# Recognition of GrlR by a nanobody

The target was GrlR, a negative regulator of type III secretion, from Nitrobacteraceae: MLQNGLYSIAFNAGLGGSGGAGVVVLCDGVLLGGDSSLLYKGAYSQRDGKFEATVRTSRHANEIPSLFGLDEATLSFAGTIIRGDARGFGASPQVPDIRLEVHLKFRAPI

The starting binder was a nanobody (VHH): EVQLVESGGGVVQPGGSLRLSCVASRILDDDSNFAWYRQTPGNQRDWLATILGDDITSYADSVKGRFTVSRDNAKNTVYLQMNSLRPEDTALYYCRDRRYDYWGQGTLVTVSS

The predicted pose of the binder on its target:
Amino acid sequence: MLQNGLYSIAFNAGLGGSGGAGVVVLCDGVLLGGDSSLLYKGAYSQRDGKFEATVRTSRHANEIPSLFGLDEATLSFAGTIIRGDARGFGASPQVPDIRLEVHLKFRAPI
Amino acid sequence: EVQLVESGGGVVQPGGSLRLSCVASRILDDDSNFAWYRQTPGNQRDWLATILGDDITSYADSVKGRFTVSRDNAKNTVYLQMNSLRPEDTALYYCRDRRYDYWGQGTLVTVSS
């Protein structure tokens, strides 16, 4: 079960894509966070050891390239919960050839 | 300061439907973050549904497929459509504006024969 709390995330765009890291807070179905270039605002659900999420990204730092070269994107994630951590994959219709692998690790409760 | 007024609660039979309304005293925008909770006596409030902006939603497993959250920006109102109601859905229902962490006073839903 994904507890309300602070998570670190690691992500990889696959097939020659860049990796990255960020942080999110999960709280009662809301996901908020960011990395060095993007804000993350979204919602998540969980059932039977699986999660799904919809995340809208927007740029907060102009000097740093975004992961997809877009100022804004909407991504859909699905994956598996493993002892309070999670692993999954994400995609966006705006960048259909890219599959984002993500790992969430619980860091602190709220 | 933000005020929230919930309405639409009442008594319904099992299998029935209700639509709850939450009227906000502020204009809703793309950054609005609202949620519905419910509470039974002696328990903490349980999260049910979230709407971020007008199209990003999530649901607790206990209500997914039966409840739908939505909003109407022209009316500054967030809705909870509740279908296939069960006796265990009997509770006081609250909306919450998560931008300012404000709660309404609640609206009572009773599901009984």

Residues are numbered sequentially along each chain, not by an antibody convention. The site comprised the target's D28–G29 loop, the neighbouring strand residues C27, V30 and L32, the stretch from K41 to D48, and T54 and R56. In the starting complex, binder Y37, W47, T50 and R98 gathered around the loop. CDR2 lay along the strands, and binder D31 paired with target K41.

All structures and outcomes here were predicted by a model, and none was tested experimentally. Each variant was made from, and compared with, the best design up to that point, called the template.

1. Next to the template, the D55I/I56S/R98I variant was predicted to bind far worse, and the model could not place it reliably. In CDR2, D55 had only grazed target R56, but I56 had rested against target G42, A43, T54 and R56. In CDR3, R98 had hydrogen-bonded to the backbone of target C27 and D28. Serine offers little nonpolar surface and isoleucine has no side-chain donor, so either loss may have mattered.

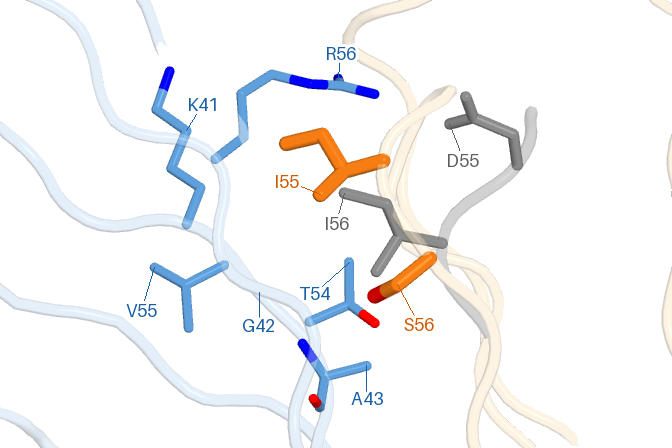
I56S and D55I overlaid on the template's pose near target G42, A43, T54 and R56, with old side chains gray, new ones orange and target residues blue. Throughout, dashed lines are the polar contacts of just the one model drawn; the text goes by what most predictions agree on, which may be fewer bonds.

2. The computed affinity of N33K/Y59G fell far below the template's, and no dependable pose emerged. N33, in CDR1, had lain at the edge of target V30, an unpromising neighbour for a charge. Y59, in CDR2, had bonded to target S45 through its backbone. Glycine could keep that bond but might loosen the strand presenting it.

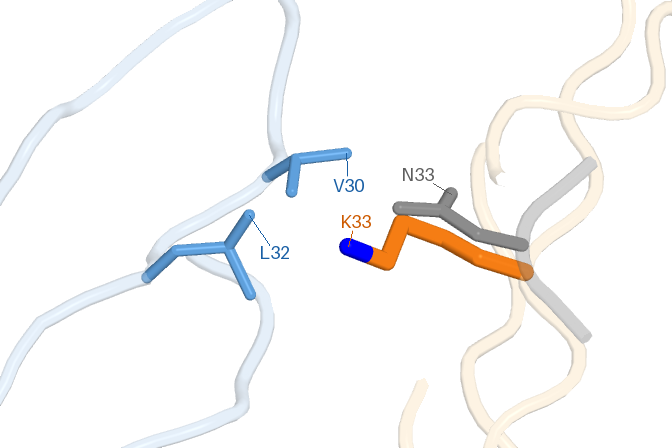
N33K beside target V30 and L32.

3. T50K/L52E/Y59T was predicted to disfavor complex formation strongly, leaving the binder's position uncertain. Binder T50 had bonded to the backbone of target D28 and touched V30, while binder L52 had covered target K41 and G42. Burying charges at these close CDR2 contacts may have been costly, although the effect of Y59T could not be separated.

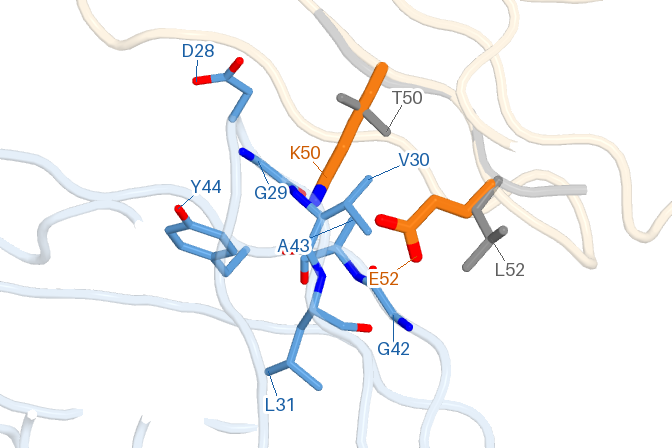
T50K and L52E overlaid on the template's pose near target D28, G29, V30 and G42.

4. Y59W appeared to enhance binding in the model, and this variant became the template. Tryptophan kept the backbone hydrogen bond that tyrosine had made to target S45. No new contact appeared, so the interface did not explain the gain.

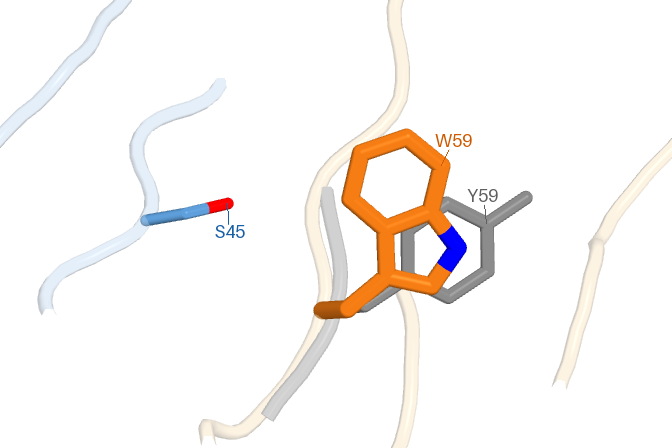
Y59W beside target S45.

5. Against the new template, R98H was predicted to bind far worse and had no reliable pose. Arginine had reached the backbone of target C27 and D28 and lain against V30. The shorter, stiffer histidine may have been unable to reproduce that fit.

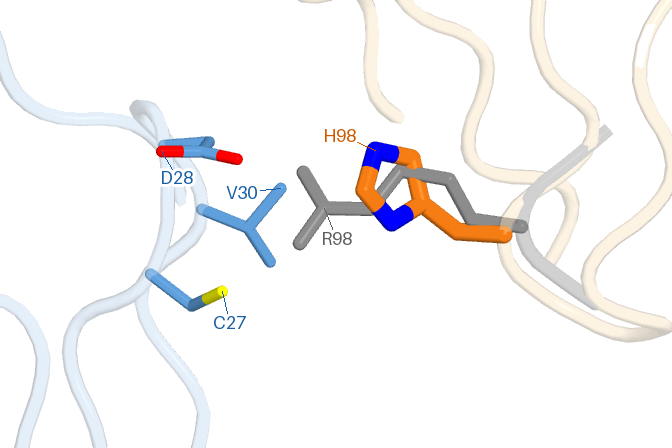
R98H near target C27, D28 and V30.

6. The modelled affinity of T50V/S58K/R98Y trailed the template's. Valine lacked the hydroxyl of T50 and lost the bond to the target's D28 backbone, touching G29 instead. K58 gave up serine's bonds to the backbone of target G29 and Y44 and reached over to T54. Y98 kept a bond to target D28, and binder R96 gained a salt bridge there. The new contacts apparently did not repay the lost ones.

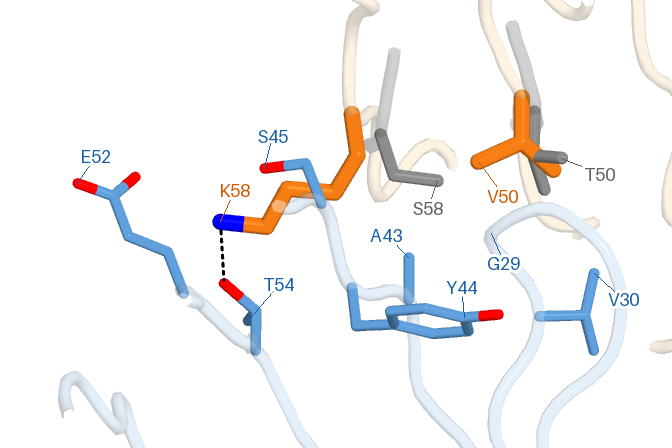
S58K and T50V among target G29, V30, A43, Y44 and T54.

7. I56F was computed to disfavor complex formation. The ring retained target G42, T54 and R56 and added V55, but both it and binder S58 lost touch with target A43. A bulky aromatic group seemingly fitted this patch less well than an aliphatic one.

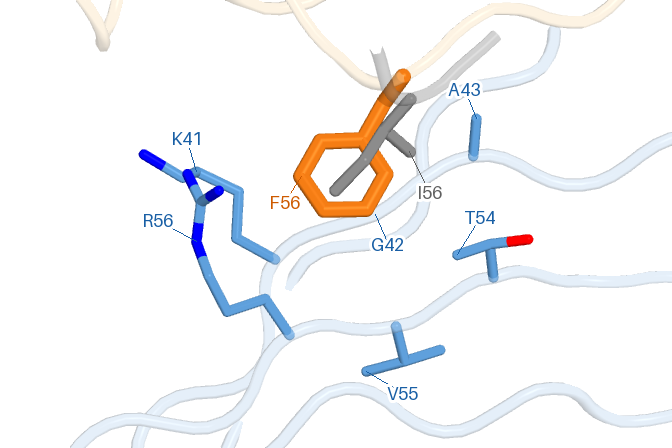
I56F near target G42, A43, T54, V55 and R56.

8. When I56L/S58Y was modelled, it appeared to impair binding severely, and no trustworthy pose was found. Leucine preserved the size and nonpolar character of I56. Tyrosine, however, replaced a small serine fitted against target G29, A43 and Y44, making crowding at binder position 58 the likelier cause.

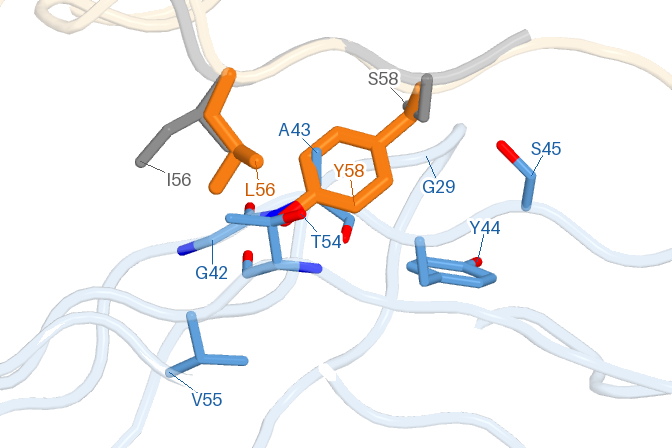
S58Y and I56L overlaid on the template's pose near target G29, A43, Y44 and T54.

9. The N33I/I56L variant was predicted to bind better than the template and replaced it. I33 made a firm nonpolar contact with target V30, which asparagine had only skimmed. L56 kept target T54 and R56 but left G42 and A43, while binder W59 extended its contacts to target Q46 and R47. Binder S58 lost its bond to target Y44, and R98 its bond to target C27. Covering V30 plausibly helped, though neither mutation was tested alone.

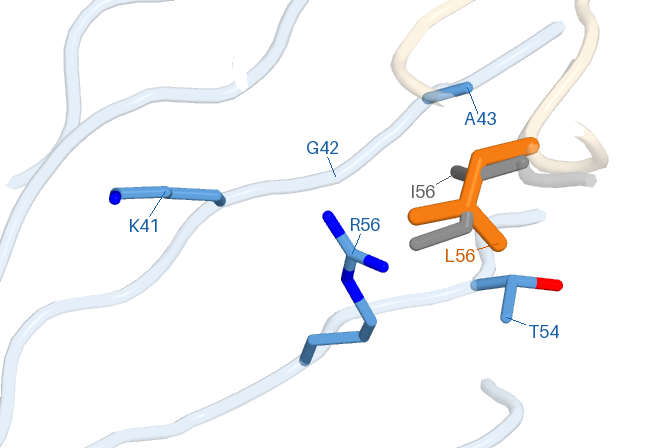
I56L near target G42, A43, T54 and R56.

10. The predicted affinity of D30E/R98M/R99N exceeded the template's, and all three mutations were carried forward. E30, in CDR1, lost the backbone bond that D30 had made to target R56. Binder R98 had by now only a marginal hold on the target loop, as did M98, and position 99 made no lasting contact with either residue. Elsewhere, binder R96 gained a salt bridge with target D28, and binder T50 shifted from target V30 to G29. Removing neighbouring positive charges may have helped R96 settle, an indirect benefit that could not be assigned to one mutation.

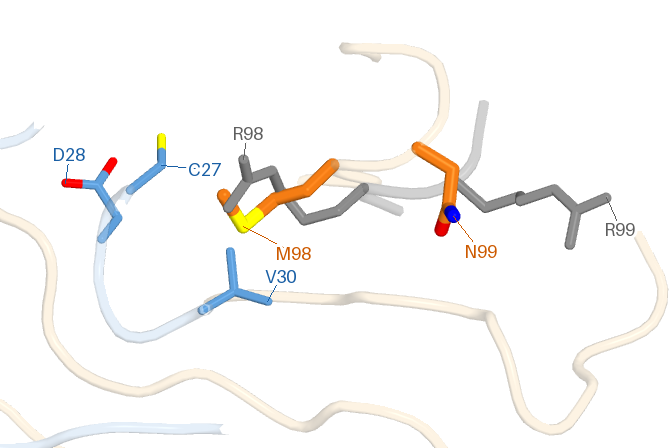
R98M and R99N near target C27, D28 and V30.

11. I33N/L52R/S58D was expected to disfavor complex formation heavily, and the model settled on no clear arrangement. The mutations withdrew isoleucine from target V30 and L32, put a positive charge beside target K41, and set a carboxylate where serine had bonded to the target's G29 backbone. Any of these could have contributed.

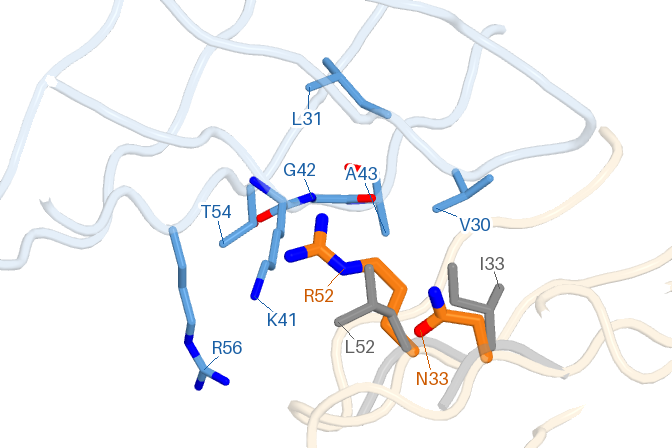
I33N and L52R overlaid on the template's pose near target V30, K41 and G42.

12. In the model, T50I/D55W/T57M appeared to impair binding greatly. I50 touched target G29 and V30 but could not bond to the D28 backbone. W55 leaned on target R56 in place of the salt bridge that D55 had by then formed, and M57, like threonine, scarcely reached target A43. Binder S58 also lost its hold on target G29. As in variant 6, weaker hydrogen bonding to the loop was a plausible cause.

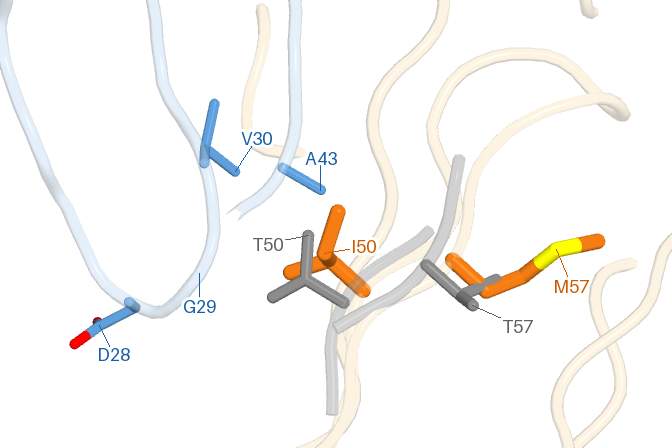
T50I and T57M near target D28, G29, V30 and A43.

13. Compared with the template, L52K/S58D/R96L was predicted to bind far worse and could not be positioned with confidence. It repeated the pattern of variant 11, with a positive charge beside target K41 and an aspartate near target G29. It also removed the arginine paired with target D28.

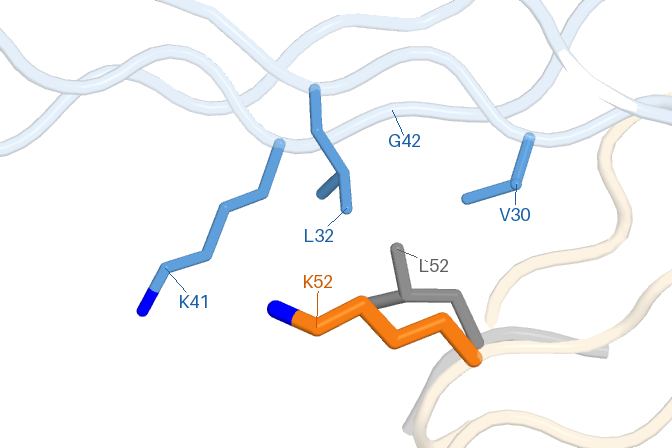
L52K overlaid on the template's pose near target V30, L32, K41 and G42.

14. The computed affinity of I33F lay far below the template's. Phenylalanine still met target V30 and L32, but binder S58 lost its side-on contact with target G29, and binder W59 its contact with target S45. The ring may have nudged CDR2 out of place, although these modest changes did not fully explain so large a drop.

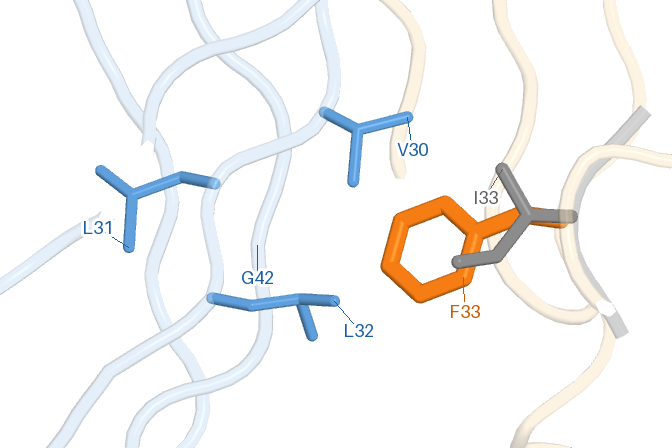
I33F beside target V30, L31, L32 and G42.

15. D31Y/L52M/D55G was predicted to disfavor complex formation. Y31 merely brushed target K41, with which aspartate had formed a salt bridge, and M52 left K41 for target V30. G55 lost the pairing with target R56, but binder D54 took it over. Disengagement from K41 was therefore the more likely cost.

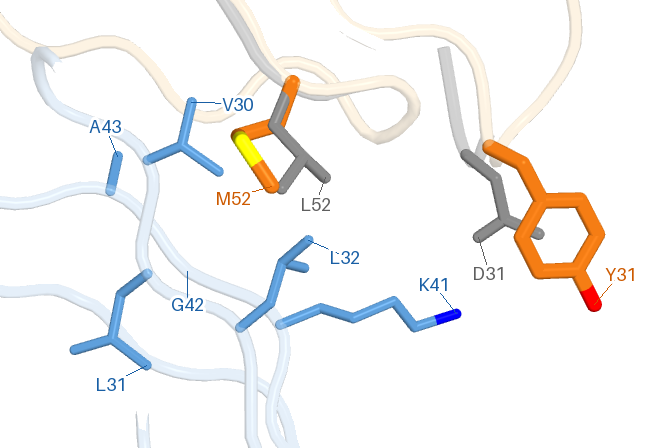
L52M and D31Y near target V30, K41 and G42.

16. Modelled on its own, D55N appeared to leave binding essentially unaffected, and the template was kept. Asparagine lost the salt bridge to target R56 and made no persistent contact. That ion pair seemed to contribute little, perhaps because water competes well for surface charges.

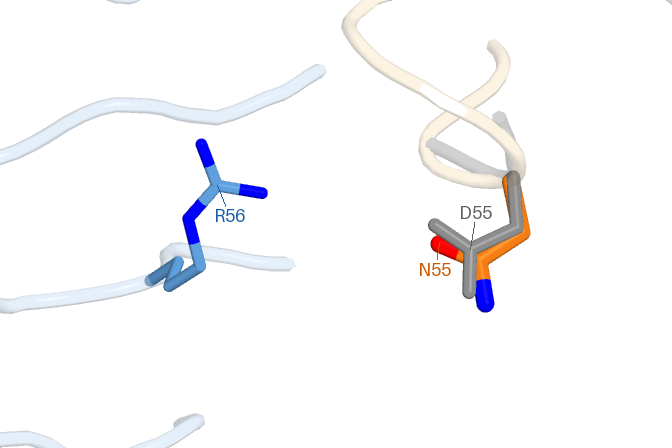
D55N beside target R56.

17. Next to the template, I33Y was predicted to bind worse. Tyrosine kept target V30 and L32 and added hydrogen bonds to the backbone of target L31 and G42, but binder S58 again lost contact with target G29. The added bonds may have softened the penalty seen with phenylalanine, yet neither ring matched isoleucine.

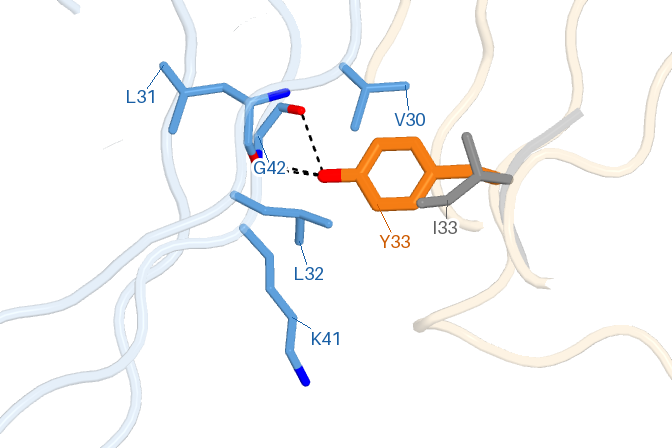
I33Y beside target V30, L31, L32 and G42.

The best design was variant 10, which carried D30E/N33I/I56L/Y59W/R98M/R99N relative to the start. It was predicted to bind far better than the starting nanobody, and its interface was modelled with confidence.

Its sequence was: EVQLVESGGGVVQPGGSLRLSCVASRILDEDSIFAWYRQTPGNQRDWLATILGDDLTSWADSVKGRFTVSRDNAKNTVYLQMNSLRPEDTALYYCRDMNYDYWGQGTLVTVSS

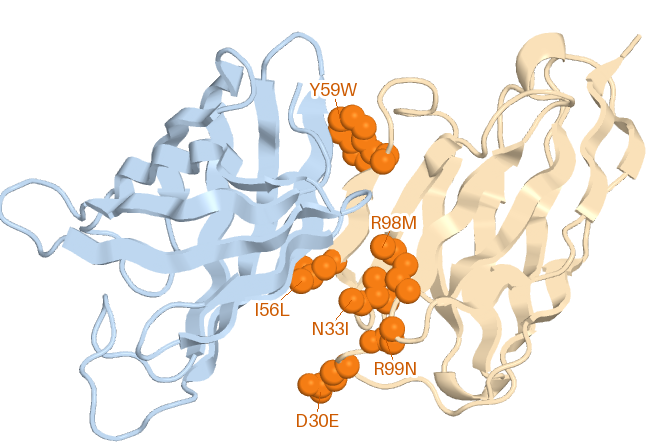
The final complex, with the target pale blue, the binder pale orange and side chains that differ from the start as orange spheres.

The predictions favored a binder that held the target's D28–G29 loop with Y37, W47, small hydroxyl-bearing residues at 50 and 58, and a salt bridge from R96. Around this core they favored aliphatic side chains: isoleucine at 33 over target V30 and L32, leucine at 52 over K41 and G42, and leucine at 56 against T54 and R56. Tryptophan was preferred to tyrosine at binder position 59, beside target S45. Binder D31 and D61 paired with target K41 and R47 in the best design, whereas the charge at binder position 55 appeared dispensable.

The predictions argued against aromatic rings at binder positions 33 and 56, and against histidine at 98 where arginine had gripped the loop. On the weaker evidence of combined mutations, they also argued against charges at 52 and against replacing the hydroxyl side chains at 50 and 58.